# Variants of a minibinder against an MmcQ/YjbR family protein

The target is a bacterial MmcQ/YjbR family DNA-binding protein.

Target sequence: MNAEDFRRIALGMADAAEGAHMGHPDFRVNGRIFATIHPDHQFGMVKLTPDQQERFVREHRATFAPEKGAWGRQGCTSVRLETADEDTLGEAMTLAWQNTATTRAAGRPRVKAARATRSSRKR

Starting minibinder sequence: MPKYIMYIENKGKVTPVEFTPQGSDTKDPVIKELLWRAAFEIINHDDDDEIEDEINLDGTEDDIYRVIVRRQ

Computed backbone of the complex, before any changes:
Amino acid sequence: MNAEDFRRIALGMADAAEGAHMGHPDFRVNGRIFATIHPDHQFGMVKLTPDQQERFVREHRATFAPEKGAWGRQGCTSVRLETADEDTLGEAMTLAWQNTATTRAAGRPRVKAARATRSSRKR
Amino acid sequence: MPKYIMYIENKGKVTPVEFTPQGSDTKDPVIKELLWRAAFEIINHDDDDEIEDEINLDGTEDDIYRVIVRRQ
Repeated sequence: MNAEDFRRIALGMADAAEGAHMGHPDFRVNGRIFATIHPDHQFGMVKLTPDQQERFVREHRATFAPEKGAWGRQGCTSVRLETADEDTLGEAMTLAWQNTATTRAAGRPRVKAARATRSSRKR
Repeated sequence: MPKYIMYIENKGKVTPVEFTPQGSDTKDPVIKELLWRAAFEIINHDDDDEIEDEINLDGTEDDIYRVIVRRQ
């Protein structure tokens, strides 16, 4: 497949919208990105959960790999477009859309970890 | 439009870079990659004041980048 195919599949998701960050296309639902295309246009990225990522990487090793860094640890998964087939990418895209569309808009309050009293012990 | 600053630590050197999710003036391809990742996080987690990551961008070297992104 290629970047145009990836874009078509992403925009086929319900309420999907195309945006951009740093000048590169992304695909959003409820204002949050569920997929994007790498600047080189040879890879896409789909926002899977870590468990979904592990399955796709295991089952489709030539096509799917974790993204580097915290992206990969959160489940963001690169898709080699050249080797991707439409049905497999469609499944991954649907999961990424579902994961993102069902995320609450109000994130967890994090700015005030009032204390780290950490029942941590005093070793 | 909110502005952000990214502090990039690599090999003991810290480099500050100002940016918005829409763009930056940098031409350094490493910094551009780090900013692309940071903009994604900002869009998806806009209620966070700080984003932190550790990335090995070069699979042929052991270079590791630690980044902290703060909203100004």

Every structure and outcome here is a computer prediction, with nothing measured in the lab.

## The third strand and the helix

The first design makes the change N56D in the binder's third strand and ranks about level with the starting sequence. Asparagine and aspartate both only graze target K68, so the added negative charge forms no salt bridge with that lysine. The start remains the parent sequence, the one on which further changes are made.

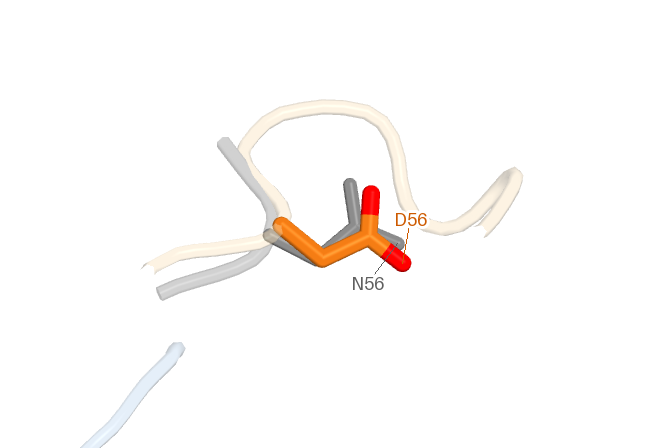
Binder change N56D, with no target residue near enough to draw; close-ups show the old side chain in gray, the new in orange and target residues in blue. Here and below, any dashes link polar atoms that lie close in one sampled model; some don't hold up in repeat predictions, and the text doesn't count them.

With F40W in the binder's helix and E54Q in its third strand, the modelled interaction gets weaker. Binder F40 nestles among target I33, M45, K47, W71 and C76, and tryptophan keeps all of these except M45. Q54 gives up a faint contact with target G69, the binder shifts, and its W36 leaves target H24. The larger ring may fit poorly, but neither change is tested alone.

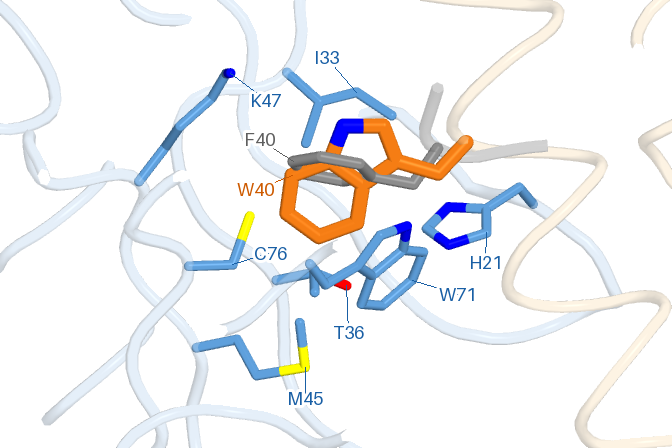
Binder change F40W among target H21, I33, T36, M45, K47, W71 and C76.

N44L, at the end of the binder's helix, is predicted to impair binding severely. The asparagine lies against target R32 and I33 and hydrogen-bonds to the I33 backbone. Leucine is similar in size, but its side chain cannot make that bond. This is a plausible cause, though the variant's placement is too uncertain for its contacts to be read.

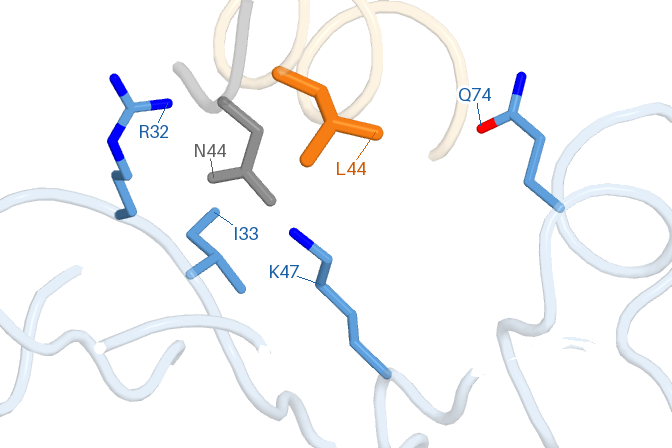
Binder change N44L with target R32, I33, K47 and Q74.

## Loops on either side of the helix

D47E, in the binder loop after the helix, leaves predicted binding essentially unchanged. The aspartate hydrogen-bonds to the backbone of target G107, whereas the longer glutamate keeps the charge but finds no lasting partner. That particular bond appears dispensable, and the parent sequence stays as it is.

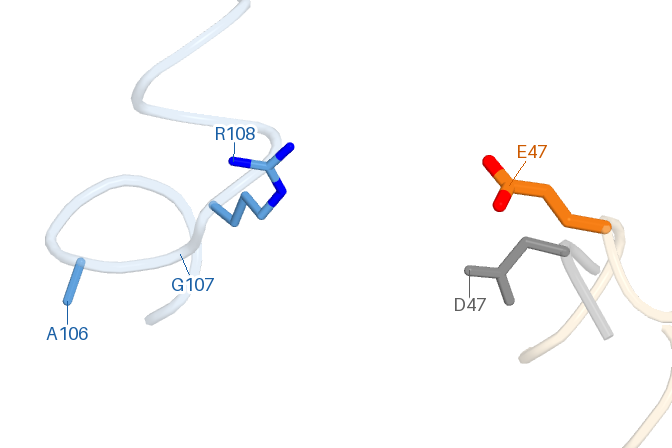
Binder change D47E beside target A106, G107 and R108.

The binder loop changes P21V and D48A together rank higher, and both enter the parent sequence. Position 21 makes a backbone-to-backbone hydrogen bond with target M22 as either proline or valine, and position 48 has no stable target contact in either form. The contacts do not explain the gain, and this design alone cannot assign it to either change.

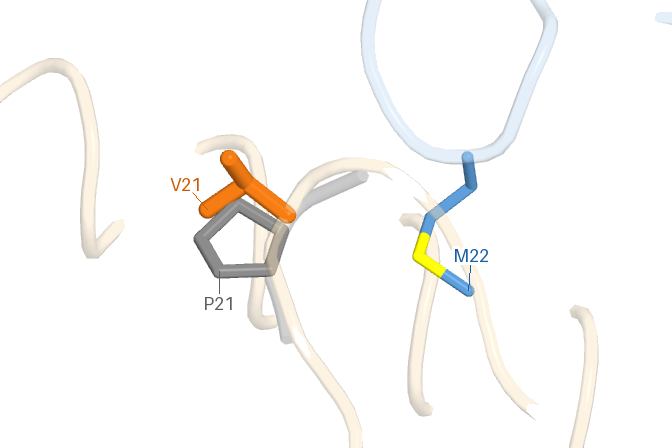
Binder change P21V next to target M22.

## The helix face and its adjoining loop

F40E in the binder's helix makes the modelled interaction much weaker. Glutamate forms a salt bridge with target K47 and touches H21, I33 and W71, but loses the ring's contacts with M45 and C76. The binder moves, and its W36 parts from target W71. A charge pair seems poor compensation for putting a carboxylate into this largely nonpolar pocket.

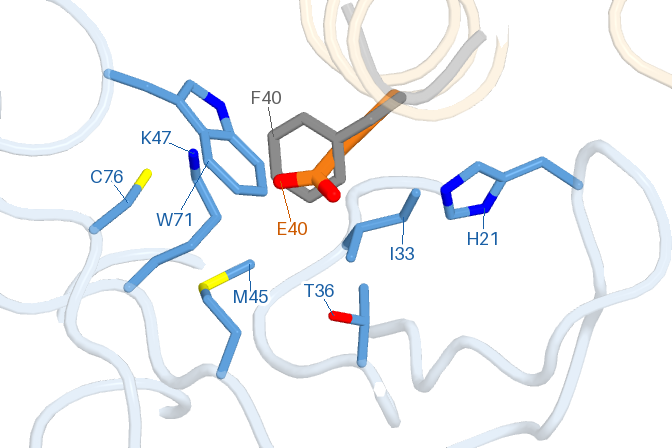
Binder change F40E among target H21, I33, T36, M45, K47, W71 and C76.

The design carrying N44D ranks far below the parent sequence. Aspartate abandons target R32 and I33, including the backbone hydrogen bond, and pairs with target K47 instead. Binder F40 loses its contact with that lysine, while binder W36 gains one with target T36. Aspartate has nearly the shape of asparagine but lacks its amide NH2, suggesting that this site needs a hydrogen-bond donor.

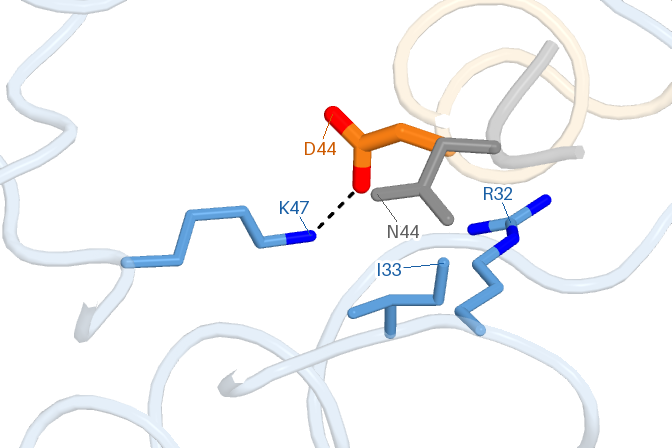
Binder change N44D with target R32, I33 and K47.

D46P, just past the binder's helix, is predicted to improve binding and is carried forward. The aspartate has no settled target contact, whereas proline rests against target R32. The binder repositions, with its W36 gaining contact with target T36. Proline may help by supplying a small packing surface, by stiffening the loop, or both.

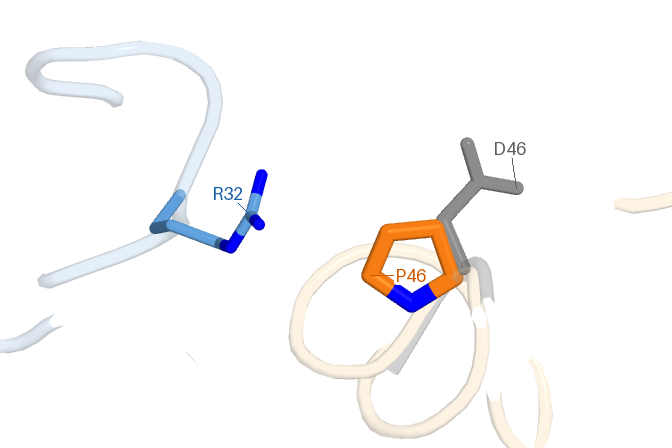
Binder change D46P beside target R32.

When W36Y is made in the binder's helix, the design ranks far lower. The tryptophan hydrogen-bonds to target H21 and spreads across H21, M22, H24, T36, H38, P39 and W71. Tyrosine still meets target H21, H24 and W71 and hydrogen-bonds to T36, but loses the H21 bond and no longer reaches M22, H38 or P39.

In the shifted complex, binder F19 meets target M22 and binder F40 meets target H21, while binder R37 and D53 lose their respective links to target E67 and A70. The smaller ring probably cannot cover the broad surface that the indole fills.

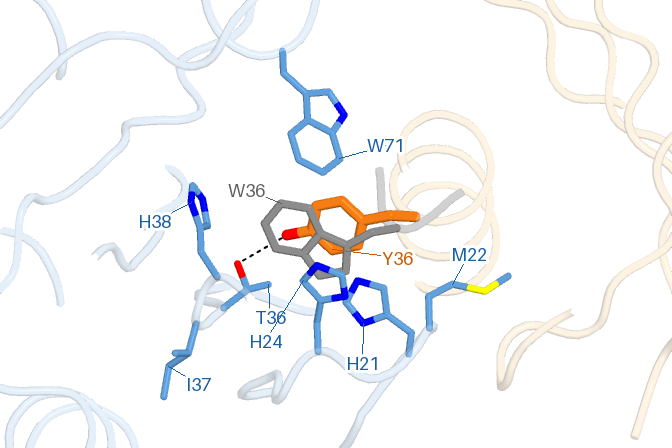
Binder change W36Y among target H21, M22, H24, T36, I37, H38 and W71.

N44I at the end of the binder's helix sharply weakens the modelled interaction. Isoleucine still touches target I33 but loses R32 and the backbone hydrogen bond. Binder P46 also comes away from target R32, and binder D53 loses a salt bridge to target R73. Leucine, aspartate and isoleucine all lack a side-chain donor, which is the simplest explanation for their shared outcome.

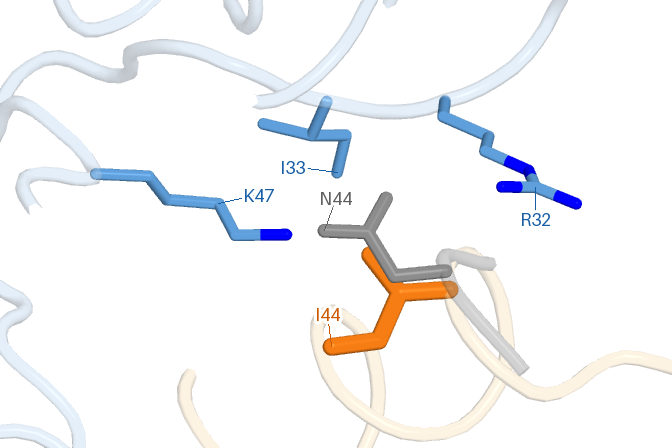
Binder change N44I with target R32, I33 and K47.

## Around target K68 to W71 and M22

With L57Y, in the loop after the binder's third strand, the modelled interaction gets stronger, and tyrosine joins the parent sequence. Leucine reaches target K68 through a backbone hydrogen bond, whereas tyrosine lies against the lysine, whose long aliphatic stem suits an aromatic ring.

The binder also settles differently. Its F40 gains target H21 and T36, and its E54 makes a backbone-to-backbone hydrogen bond with target A70. Binder D53 gives up its hold on A70, and binder R37 loses its salt bridge to target E67. The benefit may come from this rearrangement as much as from the ring itself.

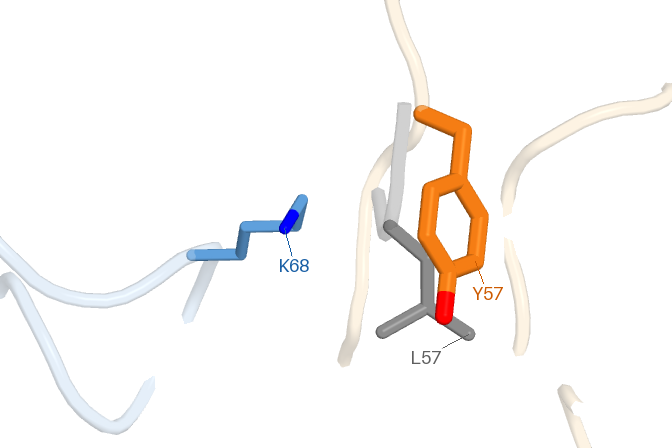
Binder change L57Y beside target K68, with the old binder overlaid on the new pose.

Combining E41N in the binder's helix with D53Q in its third strand is predicted to impair binding. Asparagine preserves the glutamate's hydrogen bond to target W71, and glutamine loses only the aspartate's glancing contacts with target A70 and W71. Both changes remove negative charge near a basic stretch of the target, which might matter, but the contacts offer little explanation and the effects cannot be separated.

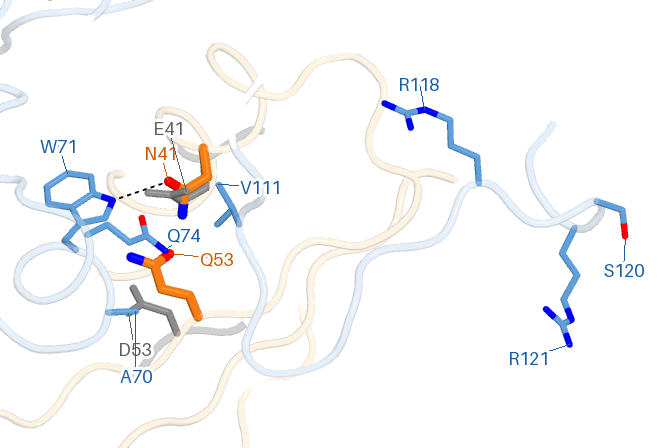
Binder changes E41N and D53Q with target A70, W71, Q74, V111, R118, S120 and R121.

V21P returns a binder loop position to its starting residue, and the design ranks far lower. The backbone hydrogen bond with target M22 is present either way, so the contacts again give no reason. Because A48 stays in place, this comparison isolates a preference for valine over proline in the current parent sequence. Proline's restricted backbone may suit this loop poorly.

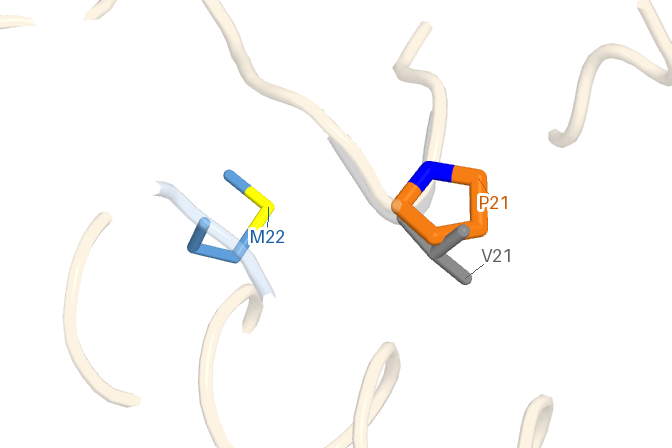
Binder change V21P next to target M22.

Predicted binding falls steeply with R37M in the binder's helix. Arginine leans on target W71 and hydrogen-bonds to the backbone of target K68, while methionine keeps only the W71 contact. As the binder shifts, its E54 loses both the backbone bond to target A70 and a salt bridge to target R73. Binder F40 trades target H21 for C76, and binder E41 and D53 gain contacts with target W71 and A70, respectively. The arginine's polar tip likely helps hold the helix and strand in position.

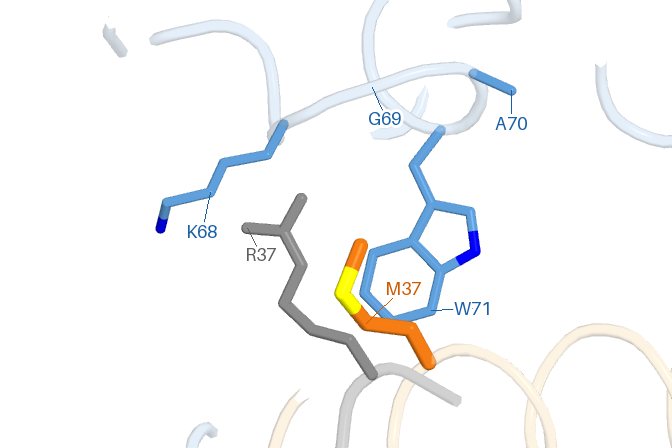
Binder change R37M with target K68, G69, A70 and W71.

D53P, in the binder's third strand, leaves the modelled interaction far weaker. Aspartate only brushes target A70 and W71, and proline makes no stable contact, so little is lost directly. However, the binder moves, its neighbouring E54 loses the backbone bond to target A70, and its F40 leaves target H21 and T36. Proline often distorts strands, which could account for these indirect losses.

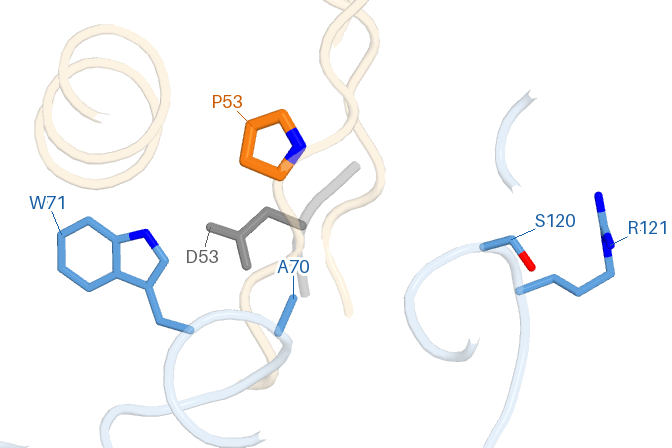
Binder change D53P with target A70, W71, S120 and R121.

## Loops facing target G23 and R108

The design pairing binder loop changes Q22L and H45Y ranks lower than the parent sequence. Position 22 skims target M22 and G23 with either side chain. At position 45, a faint histidine contact with target R108 gives way to a tyrosine that hydrogen-bonds to target K47 and rests on P109.

The binder shifts, so that its F40 exchanges target H21 and T36 for C76, and its D53 replaces E54 as the partner of target A70. New contacts at the edge may come at the expense of the central fit, though neither change can be blamed alone.

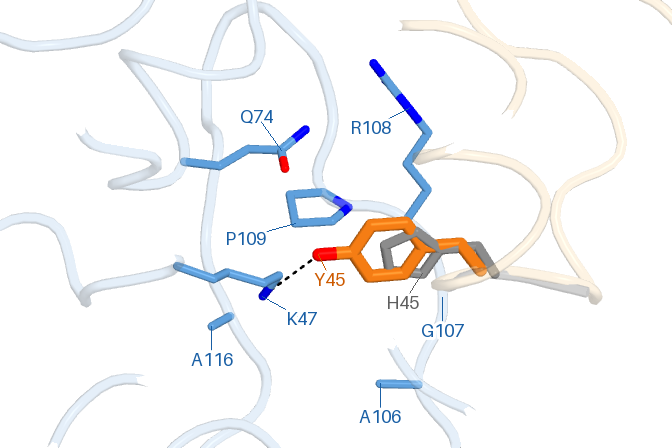
Binder change H45Y with target K47, Q74, A106, G107, R108, P109 and A116.

D47A, in the loop after the binder's helix, is predicted to impair binding. In this parent sequence the aspartate forms a salt bridge with target R108, while alanine has no lasting partner. The binder moves: its E54 loses target A70 and R73, its D53 takes up A70, and its F40 swaps target T36 for C76. Since glutamate is tolerated in the starting sequence, negative charge may be what counts here, although the two comparisons use different parents.

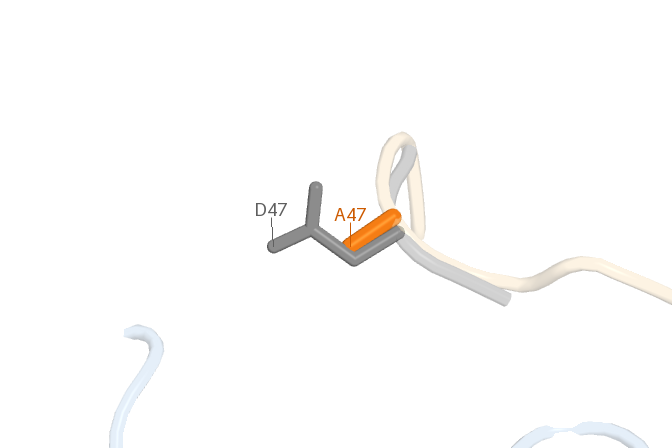
Binder change D47A, with the old binder overlaid on the new pose and no target residue near enough to draw.

## What the target wants from a binder

The best design of the series carries P21V, D46P, D48A and L57Y. It ranks far above the start, and its interface is predicted with confidence.

Final sequence: MPKYIMYIENKGKVTPVEFTVQGSDTKDPVIKELLWRAAFEIINHPDADEIEDEINYDGTEDDIYRVIVRRQ

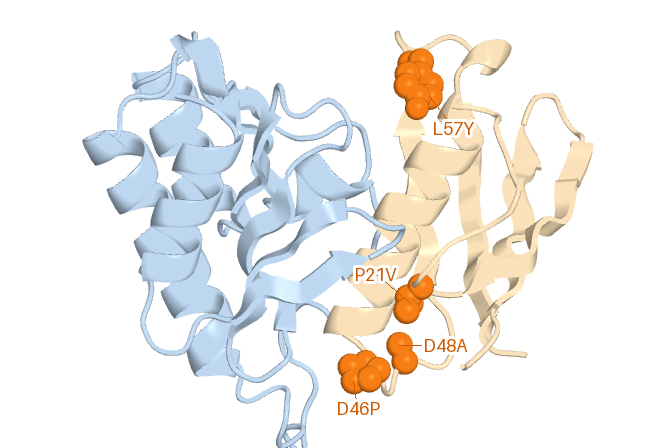
The whole final complex, with the target in pale blue, the binder in pale orange and side chains that differ from the start as orange spheres.

The predictions favor an interface carried by the binder's helix. Position 36 prefers tryptophan, spanning the target surface from H21 to W71, and position 40 prefers phenylalanine in the pocket around target I33, M45 and K47. Hydrogen-bond donors tie the helix to the target backbone, with binder R37 reaching target K68 and binder N44 reaching target I33. Binder L35, A39 and I43 add nonpolar contacts around target H21, M22 and I33, though none is varied here.

Around the helix, the predictions favor binder valine at 21, proline at 46 against target R32, an acidic residue at 47 near target R108, and tyrosine at 57 against target K68. In the best design, binder E54 also holds target A70 and R73. Alanine at 48 is carried along without evidence of a benefit of its own.

The predictions argue against shrinking the binder's ring at 36, placing an acid at 40, removing the donors at 37 or 44, and putting proline at 21 or 53. They also show that a new salt bridge or hydrogen bond is not enough by itself: every design that gains one with target K47 loses other contacts and ranks lower.